Target, the G:T/U mismatch-specific DNA glycosylase from Nitrospirota: MTKQPLLPDHLRPELNIVFVGINPGRRSAELGHHYAGHSNRFWKLIYDANLVPEPLSYRDDGRLPEWGLGLTNLVSRSTASMASLTLQDYATSRLVLMEKILRYRPRVVALLGMTLYPILFPLEPKQAGRKPGPQPTTLCDATIVLLPNPSGRNASYPYHSMLEAFRTLTPWAKSGLKSRP

Starting binder, a nanobody of 124 residues: EVQLVESGGGLVQPGGSLTLSCAASGFTFITFYMAWYRQAPGKKRELVAGIAFRDITRYMDSVKGRFTISRDNAKNSVYLQMNSLRAEDTAVYYCATASYSGGRVPLESEFDLWGQGTLVTVSS

Backbone model:
Amino acid sequence: MTKQPLLPDHLRPELNIVFVGINPGRRSAELGHHYAGHSNRFWKLIYDANLVPEPLSYRDDGRLPEWGLGLTNLVSRSTASMASLTLQDYATSRLVLMEKILRYRPRVVALLGMTLYPILFPLEPKQAGRKPGPQPTTLCDATIVLLPNPSGRNASYPYHSMLEAFRTLTPWAKSGLKSRP
Amino acid sequence: EVQLVESGGGLVQPGGSLTLSCAASGFTFITFYMAWYRQAPGKKRELVAGIAFRDITRYMDSVKGRFTISRDNAKNSVYLQMNSLRAEDTAVYYCATASYSGGRVPLESEFDLWGQGTLVTVSS
């Protein structure tokens, strides 16, 4: 049996924004770096949205806390899909995320994928979580921002729409970063 | 599809005890705030007891030492053990849950789901 290496979280206390993906992609798990997929737009998006001061690649994922940013996933295994998760899996994932939020106390939890919202907030009305951006709901006092999945396979959100969604994080961005036009 | 169902209400003499139960279905509540509210005739609904993520509990002052909230996550149920009952405890008791899980008690308006209620009557 082969045991996949865990994709490490990049978290520390009091980060401005922690990004939460659903699970590591296959290439990300193989390389041990977040959002390493060839078509993933995450790294370009955070630069274009002025969340980091320079262009970065997946090799720089461990540096993000220096700019008040963190990385984690809802599910740690790379092969999980929404279709394979049970109600107990969702409860376990929510529990683990809440423990991380309580331990590290980020200001914002940014969910990278529209499908994460009903997983985390199953009691909310069905129209909730249908638009990217800040949500009225908090989790352990962290503000929830909902963003589309940055995968290049996400045909529902052209790059410009995705970037506008990421720009809703600007109020929480670390001060001192350069503005971009 | 998602619901909370209370049980265990009834008639009891002053000084007696009752245990209320609330079973959740259609969702797993382990990370949710669970609460018991009550409403006596002609009065506002009031928070009786709450239990947060990590089993942090809160009680209204008049029930401290007499009532105990607890939960069994494996059974997806929350309980209210009521001892030393008094006439003023007569009310319809409601189970409620909130997605909010911060350090404060959720506001009543922040509870997403409510049960139908179970009547507790304390009289001779």

The site on the target had a helical part and a loop part. The helical surface offered nonpolar Leu87, Ala91, Leu95, Met98 and Leu102, together with charged Arg94 and Glu99. The loops contributed Arg105 and the stretches from Phe121 to Glu124 and from Thr138 to Asp141. The nanobody's CDR1 lay between the helical surface and target Leu123, CDR2 covered the region around target Leu102, and CDR3 reached from target Leu123 to Asp141. Residues are numbered sequentially along each chain, without an antibody numbering scheme.

All structures and outcomes here came from computed predictions, and no affinity was measured. Each candidate carried one or more replacements and was compared with its parent, the best design up to that point.

## Candidate 1: G26L

With G26L, predicted binding to the target dropped. Gly26 in the binder's CDR1 had only grazed target Leu87, yet with leucine the complex could not be modelled confidently. So faint a contact does not explain the loss, which may reflect a backbone shape that glycine adopts more easily.

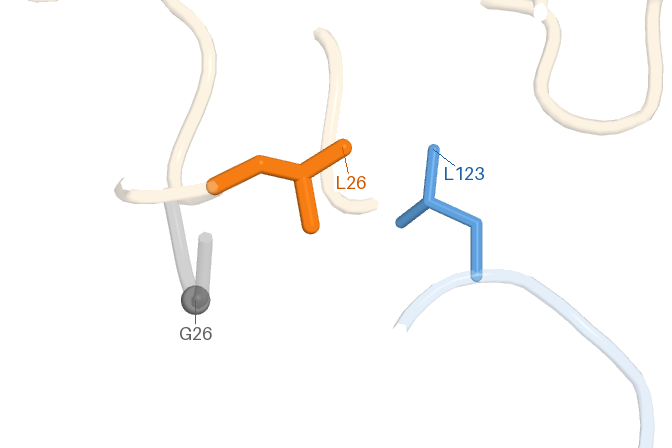
G26L laid onto the parent's pose near target Leu123, with the old residue in gray, the new side chain in orange and the target in blue. The close-ups each come from a single predicted structure, whose polar contacts are dashed; a bond that most other predictions lack is treated as absent in the text.

## Candidate 2: G102H

The binder with G102H was predicted to be comparable to the parent, which was retained. Gly102 in CDR3 brushed target Cys140 and Asp141, while histidine brushed target Leu102, Arg105 and Asp141. There was apparently room for the ring, but it found no firm partner.

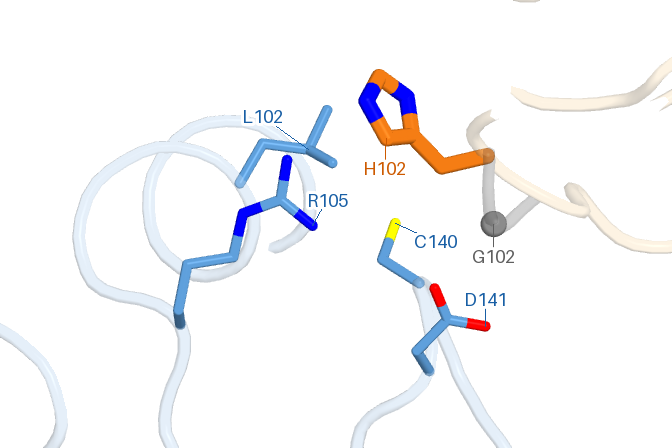
G102H with target Leu102, Arg105, Cys140 and Asp141.

## Candidate 3: G102T

The G102T variant, built from the same parent, was computed to be neither stronger nor weaker and was set aside. Threonine made only glancing contact with target Asp141. Like histidine, it suggested a tolerant position at the edge of the interface.

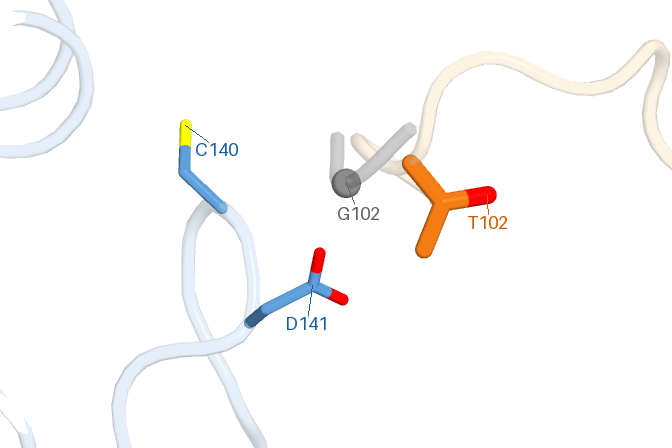
G102T beside target Cys140 and Asp141.

## Candidate 4: T31I

After T31I, the binder was expected to lose affinity relative to the parent. Thr31 in CDR1 had hydrogen-bonded to target Arg94 while nestling against Arg94, Leu95 and Met98, and the variant had no reliable binding mode. Isoleucine keeps threonine's branching but is larger and lacks the hydroxyl, so either crowding or the missing hydrogen bond could have been responsible.

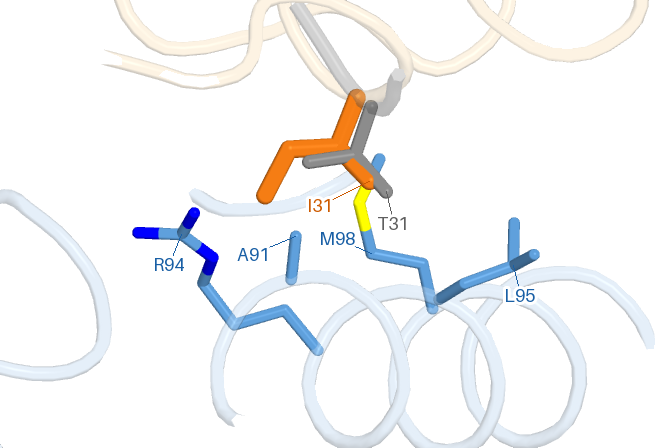
T31I among target Ala91, Arg94, Leu95 and Met98.

## Candidate 5: R54Y

The predicted outcome of R54Y for engagement of the target was a loss. Arg54 in CDR2 had formed a salt bridge with target Glu99 and rested against target Leu102. Tyrosine offers a surface for packing but no positive charge, which may be why the binder's placement became uncertain.

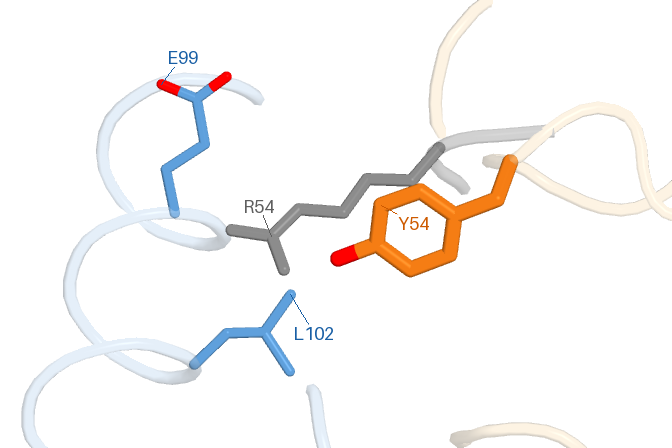
R54Y with target Glu99 and Leu102.

## Candidate 6: F53V

Modelled binding fell with F53V. The ring of Phe53 in CDR2 had covered a hydrophobic patch formed by target Leu95, Met98 and Leu102, and no convincing complex emerged with valine. Although also nonpolar, valine was probably too short to span that patch.

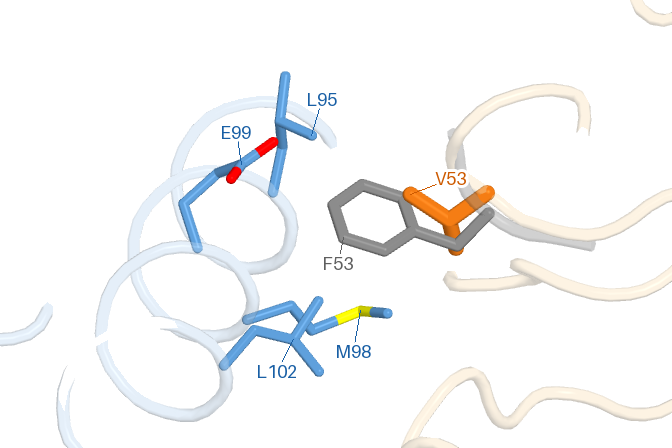
F53V laid onto the parent's pose, with target Leu95, Met98, Glu99 and Leu102.

## Candidate 7: F32Y, F53M and S101L

The binder with F32Y, F53M and S101L was predicted to be weaker than the parent, and its pose was unresolved. In the parent, binder Phe32 lay against target Arg94, Pro122 and Leu123, binder Phe53 covered the helical patch, and binder Ser101 hydrogen-bonded to the backbone of target Cys140. The replacements added a hydroxyl, removed a ring and exchanged a small polar group for a bulky nonpolar one. This candidate could not separate their effects.

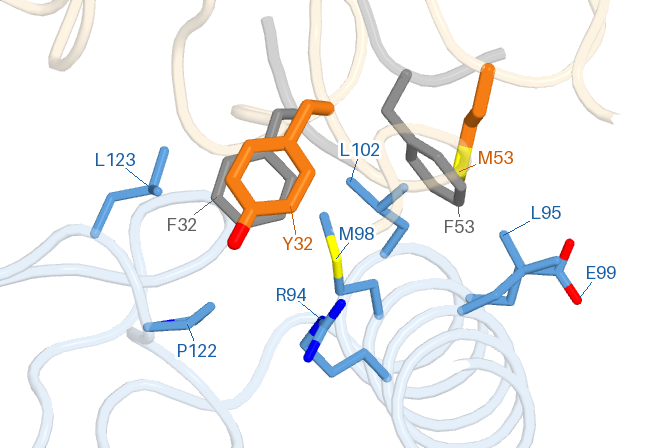
F32Y and F53M with target Arg94, Leu95, Met98, Glu99, Leu102, Pro122 and Leu123.

## Candidate 8: T97G

Built from the parent, the T97G variant was the weaker binder in the prediction. Thr97, at the base of CDR3, had been among the binder side chains gathered around target Leu123. Glycine left no dependable pose, perhaps because it removed that packing surface or made the base of the loop more flexible.

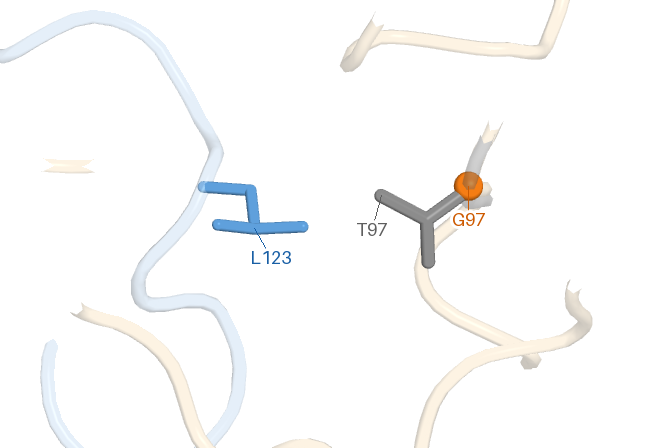
T97G laid onto the parent's pose, with target Leu123.

## Candidate 9: S101L

After S101L alone, computed affinity was below the parent's. Leucine has no hydroxyl with which to reproduce the hydrogen bond from binder Ser101 to the backbone of target Cys140, and its bulk may also have fitted poorly. The binder could not be placed with confidence, so this replacement was unfavorable even without its companions in candidate 7.

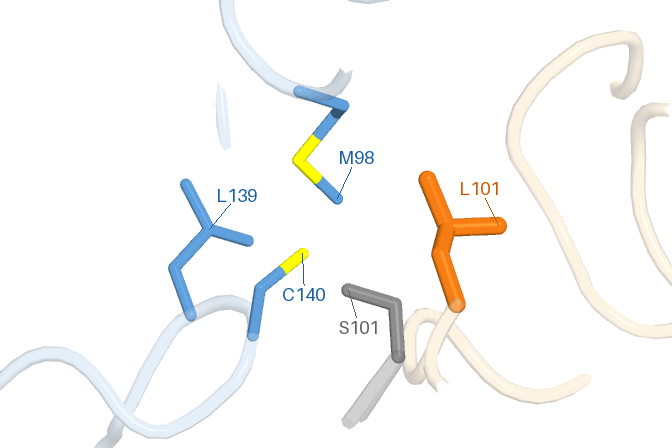
S101L near target Met98, Leu139 and Cys140.

## Candidate 10: R54L

The result of R54L was a loss in predicted engagement. Leucine might have imitated the nonpolar contact of binder Arg54 with target Leu102, but it could not pair with target Glu99, and no settled pose was found. Together with the tyrosine variant, this pointed to the salt bridge as arginine's likely contribution.

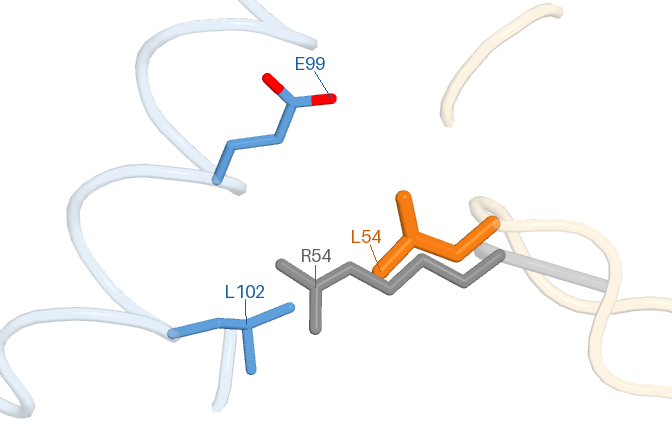
R54L with target Glu99 and Leu102.

## Candidate 11: S99F

Given S99F, predicted binding declined. Ser99 in CDR3 had made a backbone hydrogen bond to target Arg94, and the variant yielded no trustworthy complex. A backbone bond can survive a side-chain replacement in principle, so the large ring may have acted by pushing the loop out of position.

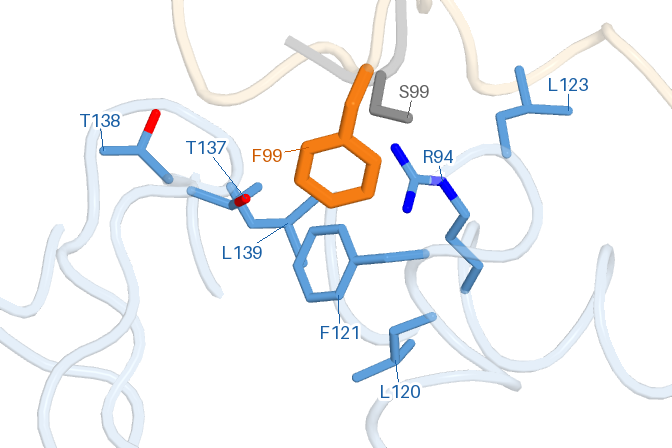
S99F laid onto the parent's pose, with target residues including Arg94, Phe121, Leu123 and Leu139.

## Candidate 12: G103K

The binder with G103K was predicted to be far stronger than the parent, and it succeeded the starting design in that role. Gly103 in CDR3 had made a backbone hydrogen bond to target Asp141, whereas lysine only skimmed that residue. These contacts do not explain the gain. Attraction between lysine and the nearby aspartate, or a stiffer loop once glycine was gone, may have contributed.

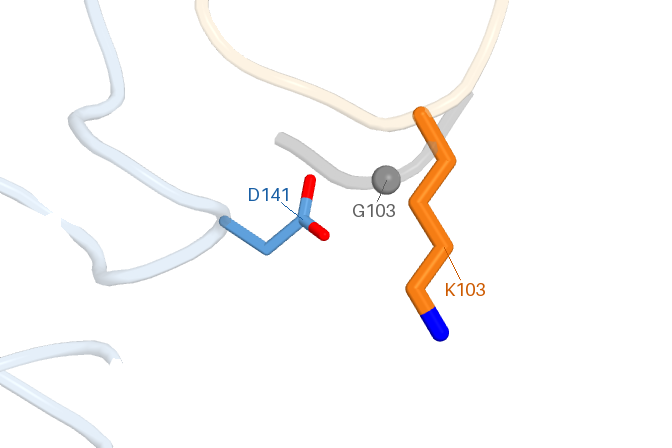
G103K beside target Asp141.

## Candidate 13: T28P

The T28P variant was built from the new parent and computed to be the weaker binder. Thr28 in this parent's CDR1 scarcely reached target Ala91, while proline sat against both Ala91 and Pro122. Binder Ile30 also gained contact with target Ala91, and binder Thr31 added a backbone hydrogen bond to target Arg94, but binder Phe53 lost its packing against target Glu99. A closer fit along CDR1 thus did not improve the whole, and the replacement was not kept.

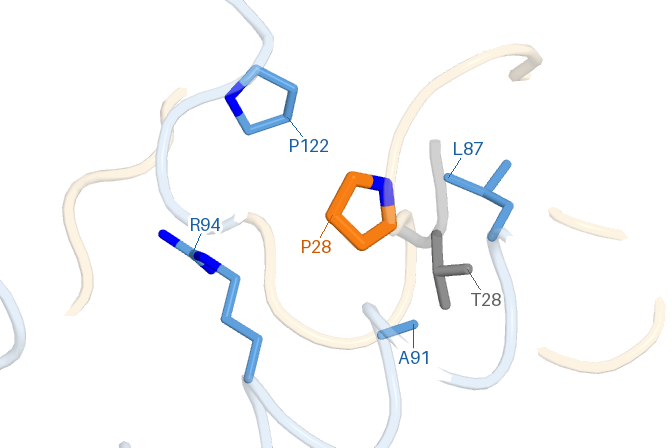
T28P with target Leu87, Ala91, Arg94 and Pro122.

## Candidate 14: S101T

After S101T, expected affinity was on a par with that of the parent, which stayed in place. Threonine preserved the hydrogen bond and packing of binder Ser101 at target Cys140 and added contact with target Met98. Set beside the leucine result, this suggested that a small hydroxyl-bearing side chain mattered more than extra nonpolar surface.

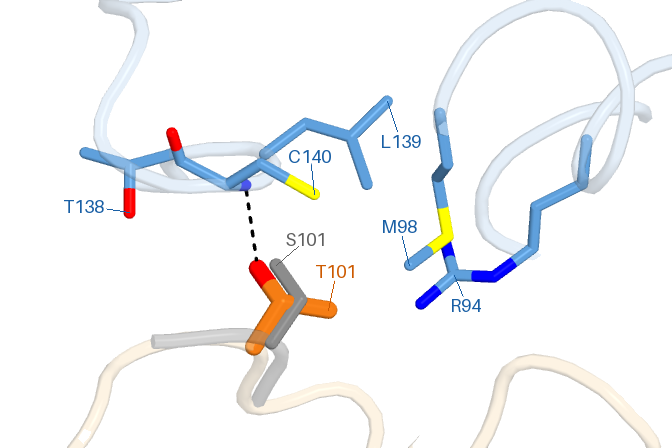
S101T with target Arg94, Met98, Thr138, Leu139 and Cys140.

## Candidate 15: T31E

The outcome of T31E for modelled engagement was a large loss. Glutamate might seem a natural partner for target Arg94, but binder Thr31 had also fitted against nonpolar target Leu95 and Met98, and the variant had no well-defined pose. As with isoleucine, a larger side chain probably fitted badly, here with the added cost of partly burying a charge.

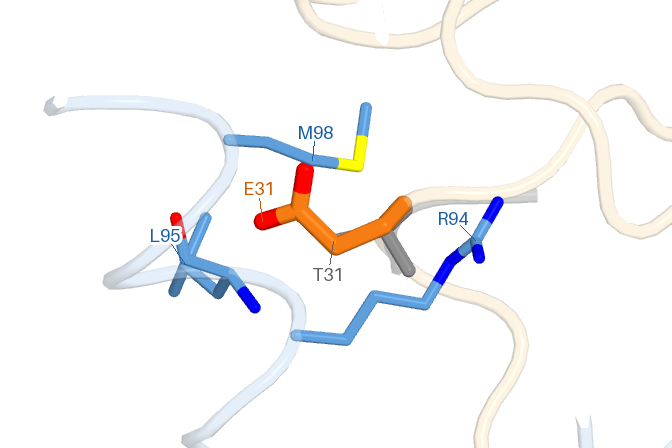
T31E laid onto the parent's pose, with target Arg94, Leu95 and Met98.

## Candidate 16: F27Y, T31L and D112R

With F27Y, T31L and D112R together, predicted binding dropped steeply. Binder Phe27 and Asp112 had both leaned on target Leu123, and binder Thr31 had hydrogen-bonded to target Arg94. The new complex was too uncertain for its contacts to be read. Earlier results at position 31 made T31L a plausible cause, although it was not tested alone.

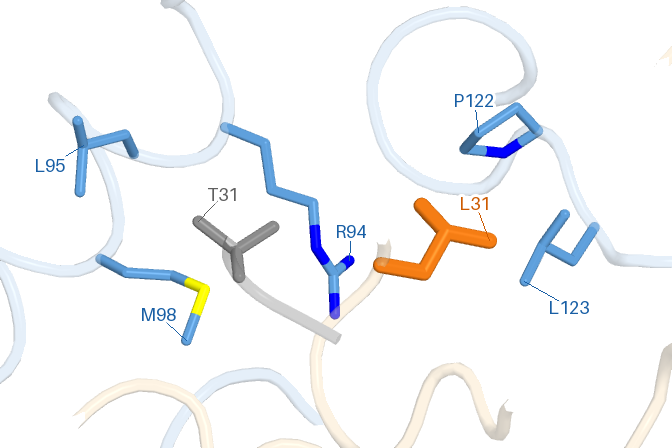
T31L laid onto the parent's pose, with target Arg94, Leu95, Met98, Pro122 and Leu123.

## Candidate 17: D112R

The binder with D112R alone was predicted to be far stronger and became the parent, carrying G103K with it. Arginine kept the aspartate's contact with target Leu123 and extended to target Glu124, packing against it and forming a salt bridge. Reversing the charge plausibly turned repulsion into attraction. Elsewhere in CDR3, hydrogen bonds appeared from Ser99 to target Glu124, and from Tyr100 and the Lys103 backbone to target Asp141. The loss in candidate 16 therefore seemed to depend on one or both of its other replacements.

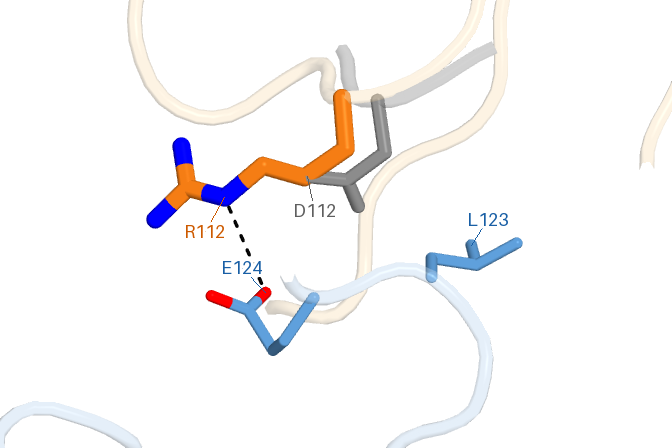
D112R with target Leu123 and Glu124.

## Candidate 18: T28P, A52N and A98G

The variant with T28P, A52N and A98G was computed to be a stronger binder than its parent, and all three replacements were kept. Binder Thr28 had lacked a steady contact, whereas proline settled against target Leu87, Ala91 and Pro122. Binder position 52 held no lasting contact before or after, and position 98 still only grazed target Leu123. As in candidate 13, binder Ile30 met target Ala91, binder Thr31 gained a backbone hydrogen bond to target Arg94, and binder Phe53 left target Glu99. Binder Thr97 also lost its packing against target Leu123.

T28P alone had been unfavorable in an earlier parent despite similar contacts. The difference might have come from A52N, A98G or the presence of Arg112, so no single replacement could be credited.

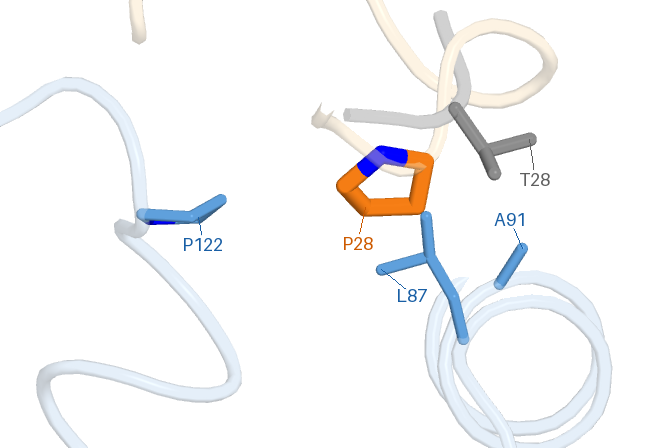
T28P with target Leu87, Ala91 and Pro122.

## The resulting design

Candidate 18 was the best design overall, with predicted binding far better than that of the start. It carried T28P, A52N, A98G, G103K and D112R, and its interface was modelled with confidence.

Final sequence: EVQLVESGGGLVQPGGSLTLSCAASGFPFITFYMAWYRQAPGKKRELVAGINFRDITRYMDSVKGRFTISRDNAKNSVYLQMNSLRAEDTAVYYCATGSYSGKRVPLESEFRLWGQGTLVTVSS

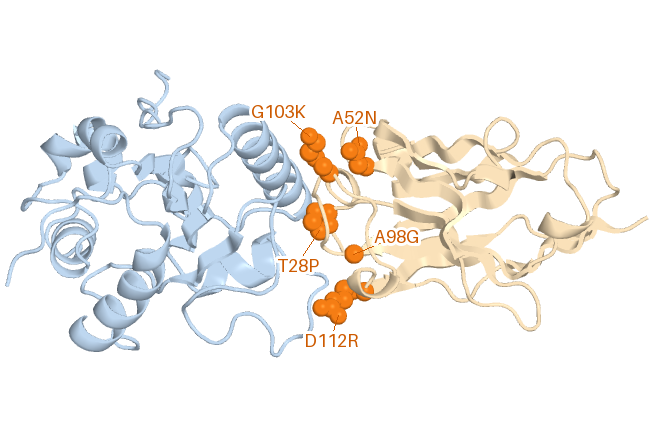
The whole final complex, with the target in pale blue, the binder in pale orange and the side chains that differ from the start as orange spheres.

## What the target asked of a binder

On the helical surface, the predictions favored a small hydroxyl-bearing residue at binder position 31 against target Arg94, a broad aromatic ring at 53 over target Leu95, Met98 and Leu102, and a long positive side chain at 54 opposite target Glu99. Binder Phe27 and Phe32 supplied nonpolar cover for target Leu123, although neither was varied alone. Binder Pro28 and Ile30 extended the packing to target Ala91, but proline was favored only in combination.

Along the target's loops, the large predicted gains came from positive residues in CDR3 near acidic partners: lysine at 103 by target Asp141 and arginine at 112 by target Glu124. Binder Ser99 and Tyr100 hydrogen-bonded to the same acidic residues. Serine or threonine suited binder position 101, facing the backbone of target Cys140, while position 102 accepted histidine or threonine without benefit.

The predictions argued against bulky side chains at binder positions 26, 99 and 101, larger nonpolar or acidic ones at 31, a short one at 53, an uncharged one at 54 and glycine at 97. They favored a binder that preserved its close fit on the hydrophobic helical surface and met the surrounding acidic residues with positive charge.